# Designing a nanobody against a DUF1413 domain-containing protein

The target is a DUF1413 domain-containing protein from Bacillota.

Target sequence: MIITSETSLSDLFEIAIKATKDLSPNEEFIVKDLFRGFEWNRIPKGNRTKLGSQFFTYVNSNKCENIIALGKTAQNQQRYKSTI

Starting nanobody, numbered sequentially along the chain: DVQLVESGGGLVQAGGSLRLSCAASGFTFGDSTMYWGRQAPGKGREWVSGIKPGKTTTAYASSVKGRFTISRDNAKNTLYLQMNNLKPEDTALYYCARLVWSISGGLVDYYYHWGQGTQVTVSS

A model of the two together, with the target as the first chain:
Amino acid sequence: MIITSETSLSDLFEIAIKATKDLSPNEEFIVKDLFRGFEWNRIPKGNRTKLGSQFFTYVNSNKCENIIALGKTAQNQQRYKSTI
Amino acid sequence: DVQLVESGGGLVQAGGSLRLSCAASGFTFGDSTMYWGRQAPGKGREWVSGIKPGKTTTAYASSVKGRFTISRDNAKNTLYLQMNNLKPEDTALYYCARLVWSISGGLVDYYYHWGQGTQVTVSS
Repeated sequence: MIITSETSLSDLFEIAIKATKDLSPNEEFIVKDLFRGFEWNRIPKGNRTKLGSQFFTYVNSNKCENIIALGKTAQNQQRYKSTI
Repeated sequence: DVQLVESGGGLVQAGGSLRLSCAASGFTFGDSTMYWGRQAPGKGREWVSGIKPGKTTTAYASSVKGRFTISRDNAKNTLYLQMNNLKPEDTALYYCARLVWSISGGLVDYYYHWGQGTQVTVSS
């Protein structure tokens, strides 16, 4: 799927979830890392914020057993770690 | 009211061990992701370890992996940190924390509720 400024939040979220399947065990990441740099730059700032919130909610739900939220980076970005 | 009370800190020689405890009250402990953090003198607070309610999903900072073990006893509302092979750089005030979060309008707002901390000092 080609990401544009018009790509829906639900599609962006599904892309992010699918990308987590390629993480190595104990790999730390922020949501931005789940996209290629040029893909991330296409996403409007408002949708980056909403995507971050939606991903955080997923991680802290009972539907996500394999990712744990860590603290934020010095740049106020939420960190995560895959545990499988 | 949420309370987190850490204990088990002290002075120990390098290579030694300590076990920290965090007694929790005022929330459903068994449903919460719990964390340990630490703050060395003159430095910012550093994330150390986390554990999800299921007890088997754990994470560690690279500086402590293989030496520290986080665990929880949901029946006793208690979080633990077993610290082995302690080094002088592990000297810090150690805090347990609970992640508190809510959702409004598709946006998440969150913060960590930290305890008062327990001092760990590792001499060379």

Every structure and binding effect described here is predicted by computation, not measured.

## 1. V108->L

The starting design is the first template. Its CDR3 residue V108 rests against target S53 and F56 and hydrogen-bonds to S53 through its backbone. With V108->L, computed binding stays about level, and the template is kept.

Leucine makes the same contacts, while neighboring binder L107 loses target T49. The extra carbon apparently finds nothing useful to do.

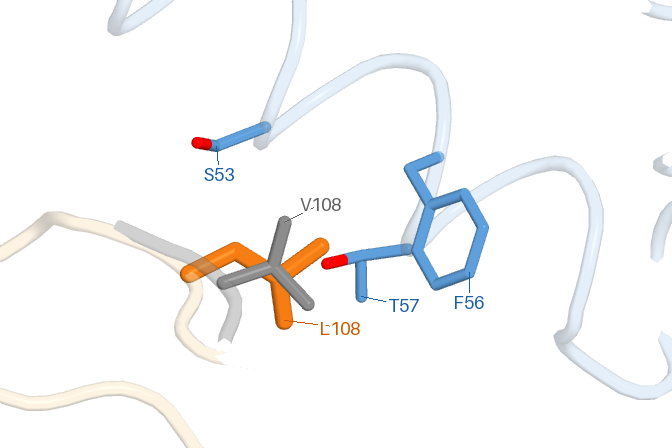
V108->L beside target S53, F56 and T57, with the old side chain gray, the new one orange and target residues blue. In every panel, a dashed line is a polar contact in that particular model; the text counts only contacts that most of the models share.

## 2. L99->S

L99->S puts a small polar residue in place of a CDR3 leucine that lies against target F56 and N60. Computed binding goes down, so leucine stays.

The variant cannot be placed reliably on the target. A reasonable inference is that serine is too short and polar to cover the F56 ring.

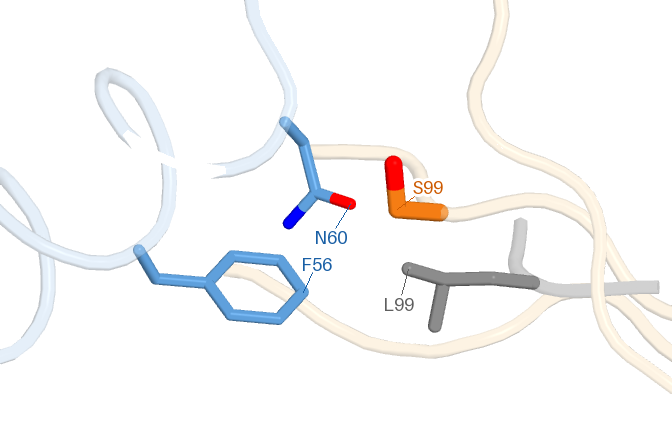
L99->S with target F56 and N60.

## 3. P53->R

In CDR2, P53 has no consistent contact with the target. Changing it by P53->R sends computed binding up, and this variant becomes the template.

Arginine only grazes target N62 and E65, while binder T57 gains contact with target I68. A positive charge near E65 may help, or removing proline may let the loop settle better.

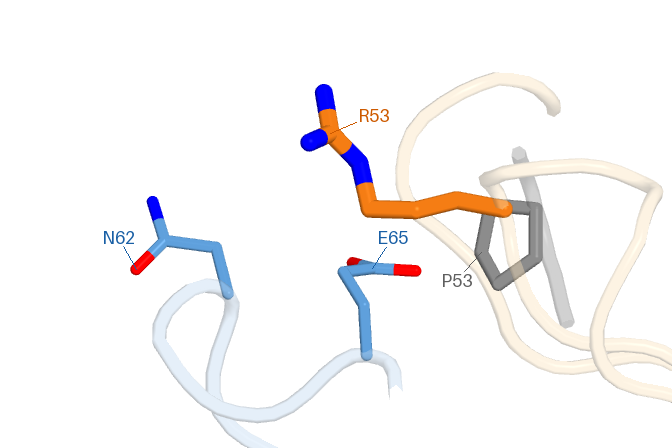
P53->R with target N62 and E65.

## 4. G106->Q

G106->Q adds a side chain to a CDR3 glycine that brushes target K50 and S53. Computed binding hardly moves, and the change is not kept.

Glutamine leans on K50 and hydrogen-bonds to it, but binder T57 loses target I68. The new bond may only just repay the cost of stripping water from two flexible side chains and holding them still.

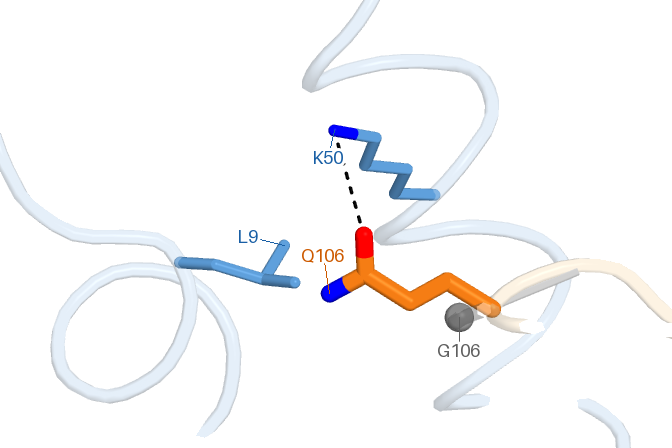
G106->Q with target L9 and K50.

## 5. T57->S and Y110->S

This variant combines T57->S in CDR2 with Y110->S in CDR3. Binder T57 hydrogen-bonds to the backbone of target E65 and touches I68 and T83. Binder Y110 lies against target F56 and K72 and hydrogen-bonds to Q78. Computed binding goes up, and both serines enter the template.

S57 keeps the backbone bond and T83, and adds a bond to the E65 side chain. S110 retains only F56. Elsewhere, binder Y35 gains packing against target I68 and A69, and binder K65 no longer sits near the like-charged target K81. Smaller residues may let the surfaces fit better, but this variant alone cannot say which change matters.

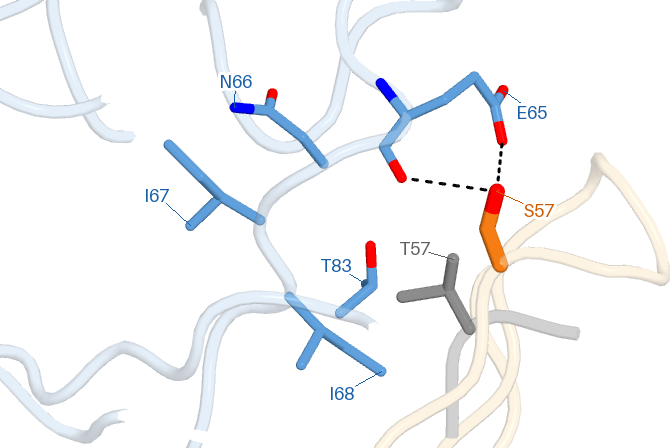
T57->S with target E65, N66, I67, I68 and T83.

## 6. Y35->V

Y35 in CDR1 contacts target I68 and A69 and hydrogen-bonds to the A69 backbone. After Y35->V, computed binding is much the same, and the template keeps tyrosine.

Valine makes no lasting contact. Binder K52 also loses its bond to target C64, and binder L99 loses target F56. The contacts do not explain why these losses cost so little.

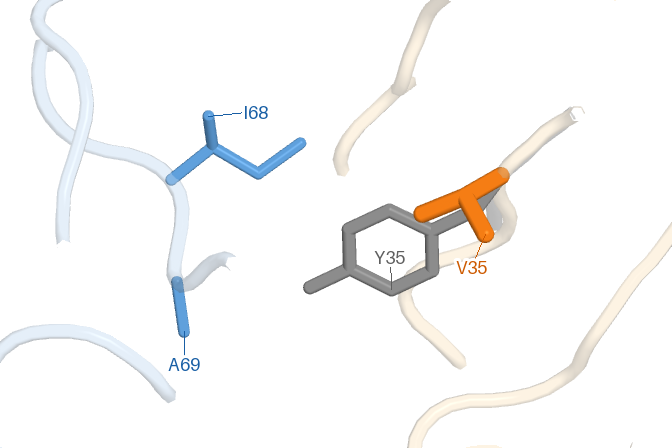
Y35->V with target I68 and A69.

## 7. V108->G and Y112->E

Two CDR3 changes come together, V108->G and Y112->E. V108 sits against target S53 and F56, while Y112 covers target L70 and G71 and hydrogen-bonds to the G71 backbone. Computed binding goes down sharply, and neither is kept.

The nanobody shifts on the target. G108 merely skims target T49, E112 bonds to the backbone of target K72, and binder Y35 loses I68 and A69. New contacts, including a bond from binder T33 to target N60, do not compensate. Glycine may loosen the loop, or glutamate may suit the nonpolar L70 poorly; the two effects cannot be separated.

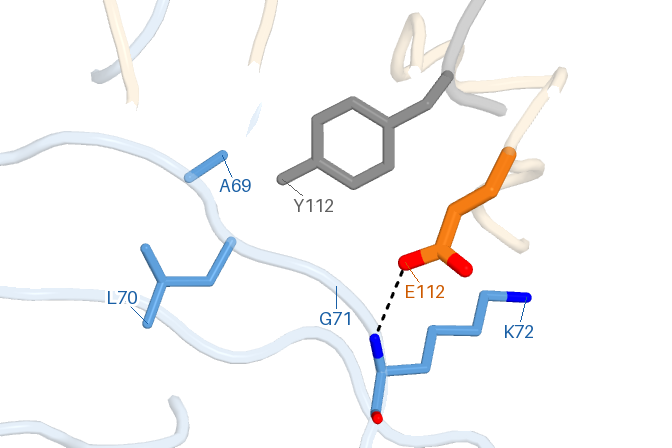
Y112->E with target A69, L70, G71 and K72.

## 8. S110->Y

S110->Y restores the original CDR3 tyrosine where serine touches only target F56. Computed binding goes down, so serine remains.

Tyrosine again reaches target K72 and bonds to Q78, while binder K52 loses packing with target I67 and T83, and binder T58 loses a backbone bond to target I84. This isolates one change from variant 5: with S57 present, the predictions prefer serine at 110. Perhaps the bulky ring makes its local contacts at the expense of the overall fit.

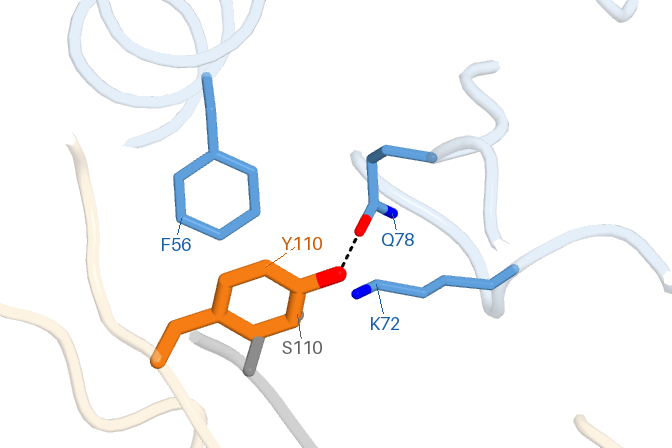
S110->Y with target F56, K72 and Q78.

## 9. G54->L and S110->G

G54->L enlarges a CDR2 residue in faint contact with target E65, and S110->G removes a CDR3 side chain beside target F56. The pair leaves computed binding about where it was, and the template stands.

L54 rests on E65, but binder S57 loses its bond to that side chain, and G110 has no regular partner. Both changes could be neutral, or a gain could cancel a loss.

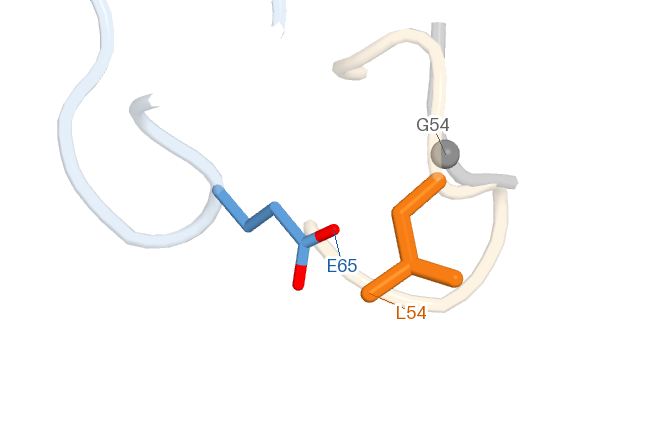
G54->L with target E65.

## 10. R53->K

In the current template, CDR2 residue R53 lies against target N62. R53->K makes no appreciable difference to computed binding, so arginine is carried on.

Lysine also contacts N62 and adds a hydrogen bond to it. Either long, positive side chain seems to serve, although this leaves open whether the earlier gain comes from charge or from losing proline.

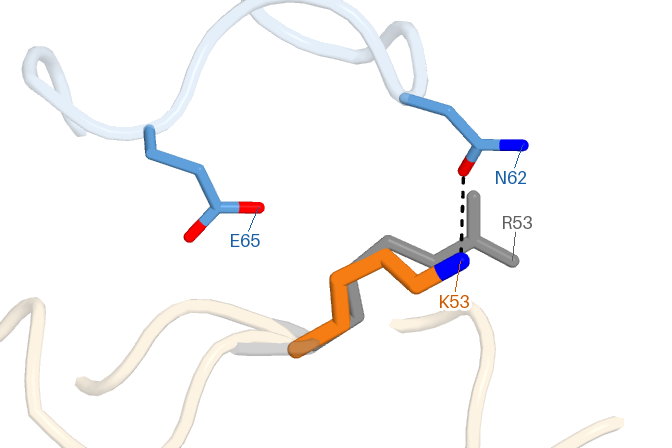
R53->K with target N62 and E65.

## 11. I103->T

I103->T shortens a CDR3 residue that touches T57 on a target helix and gives it a hydroxyl. Computed binding holds steady, and isoleucine stays.

Threonine only just reaches target T57, which suggests that this contact contributes little.

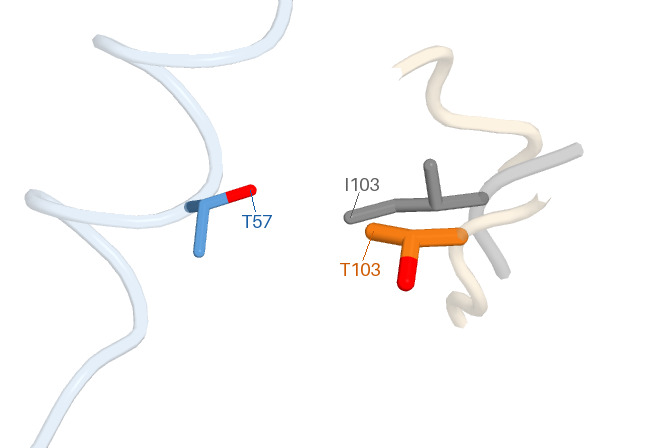
I103->T with target T57.

## 12. G50->T

Binder G50 in CDR2 makes glancing contact with target I68. With G50->T, computed binding goes down steeply, and glycine is retained.

No dependable arrangement of the complex emerges. There is probably no room for a branched side chain here: a glycine with little contact can matter for the space it leaves.

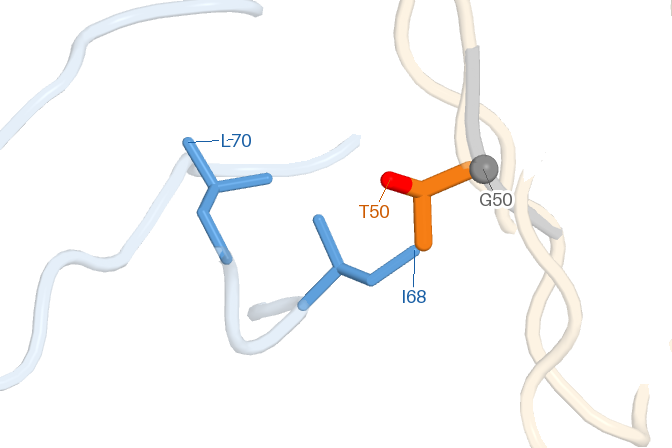
G50->T with target I68 and L70, the variant overlaid on the template's pose.

## 13. W101->N

W101->N swaps a large CDR3 ring, which lies against target F56 and N60, for a small amide. The result is a large drop in computed binding, so the template keeps tryptophan.

Asparagine has no persistent contact, and CDR2 loses interactions too, including the bond from binder S57 to the side chain of target E65. The broad ring likely anchors CDR3 on the target helix in a way asparagine cannot.

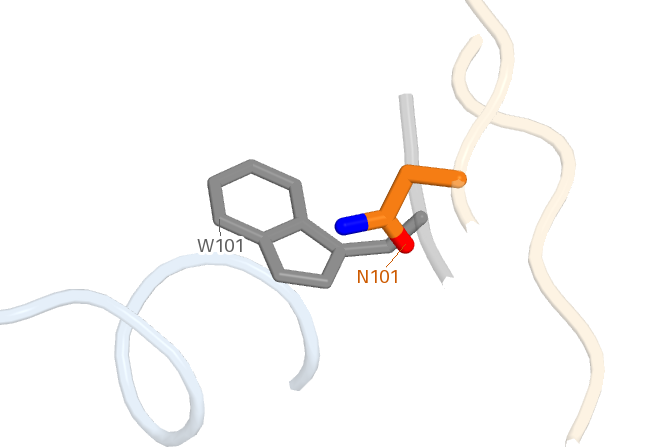
W101->N with the old binder overlaid on the new pose and no target residue near enough to draw.

## 14. K52->Y and L107->H

Here K52->Y in CDR2 accompanies L107->H in CDR3. K52 hydrogen-bonds to the backbones of target V59, C64 and I67 and touches E65, I67, I68 and T83, whereas L107 only grazes target T49 and S53. Computed binding goes far down, and both changes are discarded.

The variant's placement is too uncertain to give contacts. Losing lysine is the likelier cause, since its ammonium group can donate bonds to a cluster of backbone carbonyls as tyrosine cannot. Histidine may nevertheless contribute.

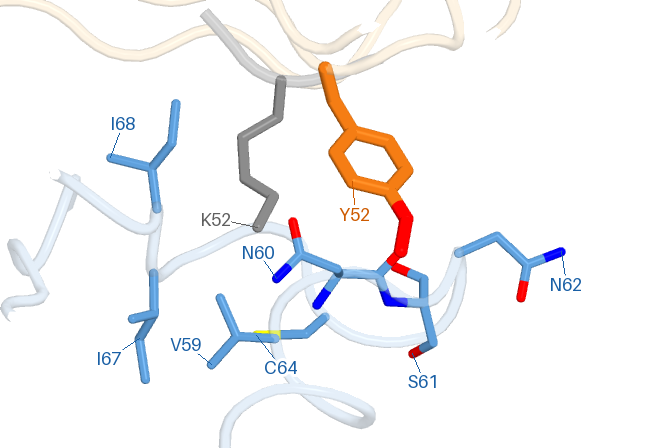
K52->Y with target V59, N60, S61, N62, C64, I67 and I68.

## 15. G106->E

G106->E places a negative charge in CDR3, where glycine now lightly touches target S53. Computed binding goes down, and glycine stays.

Glutamate forms a salt bridge with target K50 and a backbone hydrogen bond to S53. Meanwhile, binder K52 loses target T83, and binder T58 and Y60 lose their interactions with target I84. Since glutamine is tolerated in an earlier template, the charge may be responsible, costing more to remove from water than the salt bridge returns.

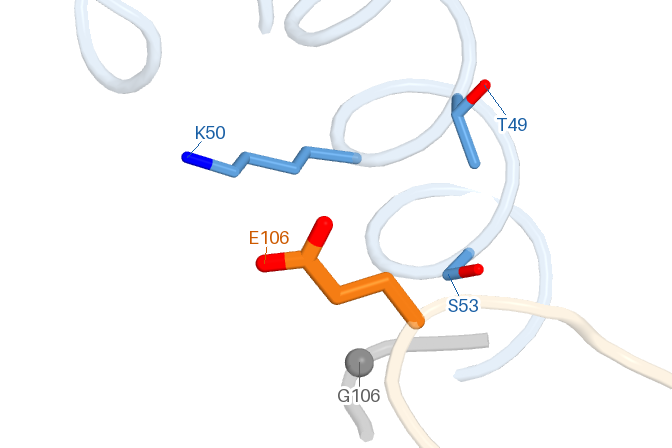
G106->E with target T49, K50 and S53.

## 16. S57->L and G106->V

S57->L and G106->V add hydrophobic bulk to CDR2 and CDR3. S57 bonds to both the backbone and side chain of target E65 and touches T83, while G106 brushes target S53. Computed binding falls a long way, leaving the template unchanged.

The prediction does not settle on a reliable complex. Leucine lacks serine's hydroxyl and may crowd the E65 loop, while valine may restrict a bend that glycine allows. Either or both could be responsible.

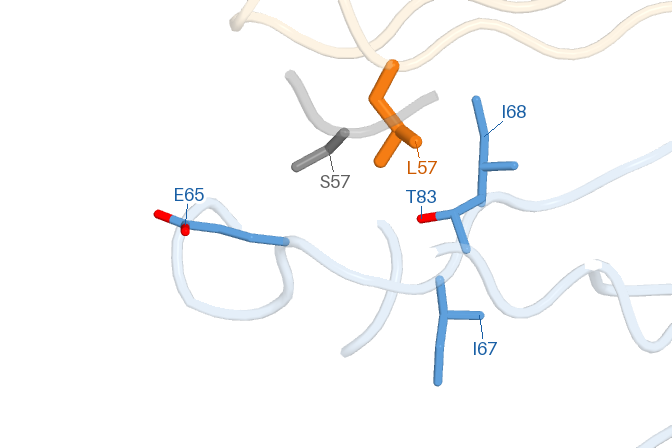
S57->L with target E65, I67, I68 and T83.

## 17. W101->Y

W101->Y puts a different aromatic residue at the CDR3 position facing target F56 and N60. Computed binding is essentially unchanged, and tryptophan is kept.

Tyrosine preserves both contacts, though binder T33 loses target I68. Set beside the asparagine result, this suggests that the site needs a sizable ring, which need not be tryptophan's.

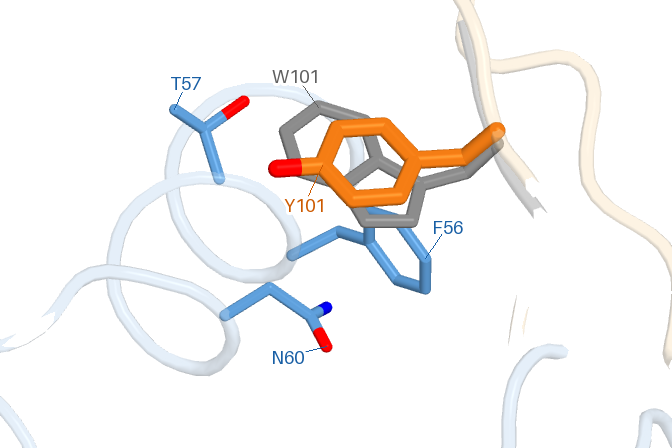
W101->Y with target F56, T57 and N60.

## 18. Y112->I

Y112 in CDR3 lies over target L70 and G71 and bonds to the G71 backbone. With Y112->I, computed binding goes up, and the variant becomes the template.

Isoleucine only skims those residues and makes no such bond. Binder L107 regains target K50, while other contacts disappear, including the backbone bond between binder T58 and target I84. The contacts do not readily explain the gain, though a smaller nonpolar residue may let CDR3 sit more comfortably.

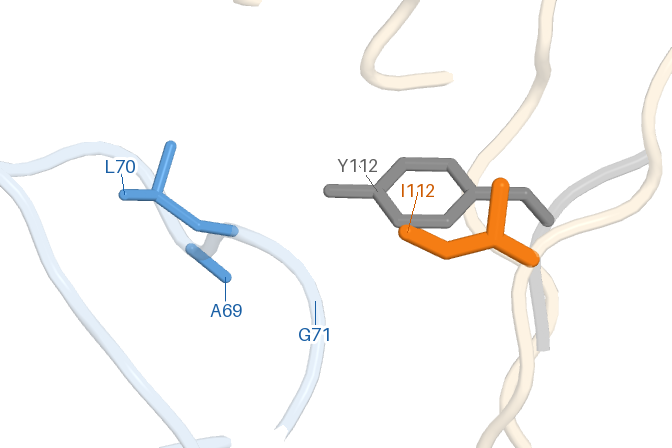
Y112->I with target A69, L70 and G71.

## The final design and what the target favors

The best design is variant 18, which carries P53->R, T57->S, Y110->S and Y112->I. Its computed binding is far above that of the start, and its interface is predicted with confidence.

Final sequence: DVQLVESGGGLVQAGGSLRLSCAASGFTFGDSTMYWGRQAPGKGREWVSGIKRGKTSTAYASSVKGRFTISRDNAKNTLYLQMNNLKPEDTALYYCARLVWSISGGLVDSYIHWGQGTQVTVSS

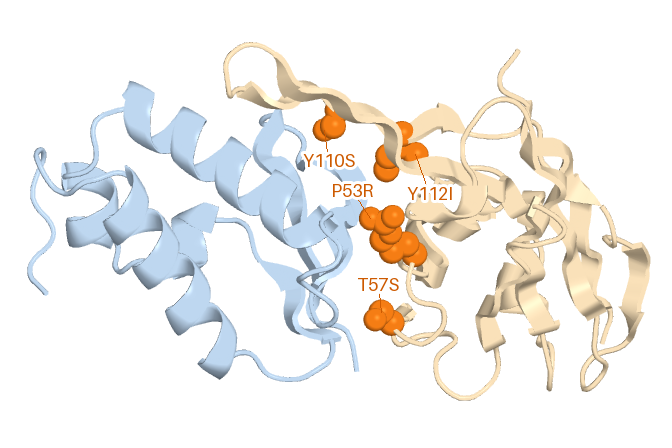
The final complex, with the target pale blue, the binder pale orange and the side chains that differ from the start as orange spheres.

The predictions favor a binder that holds two areas. On the target helix around F56 and N60, they favor a hydrophobic residue such as leucine at binder 99 and an aromatic ring at 101, either tryptophan or tyrosine, with valine or leucine alongside at 108. At the backbone of target V59, C64 and I67, binder K52 appears to be the polar anchor, with S57 bonding to nearby target E65, although both positions are changed only in paired variants.

Around these contacts, the predictions favor glycine at binder 50, arginine or lysine over proline at 53, serine over tyrosine at 110, and isoleucine over tyrosine at 112. Positions 35 and 103 tolerate the smaller residues tried.

They disfavor small polar replacements at 99 and 101, added bulk at 50, and glutamate at 106. An extra hydrogen bond or salt bridge is not enough to justify a change, because on this target computed binding can go down as a side chain gains contacts and up as it loses them.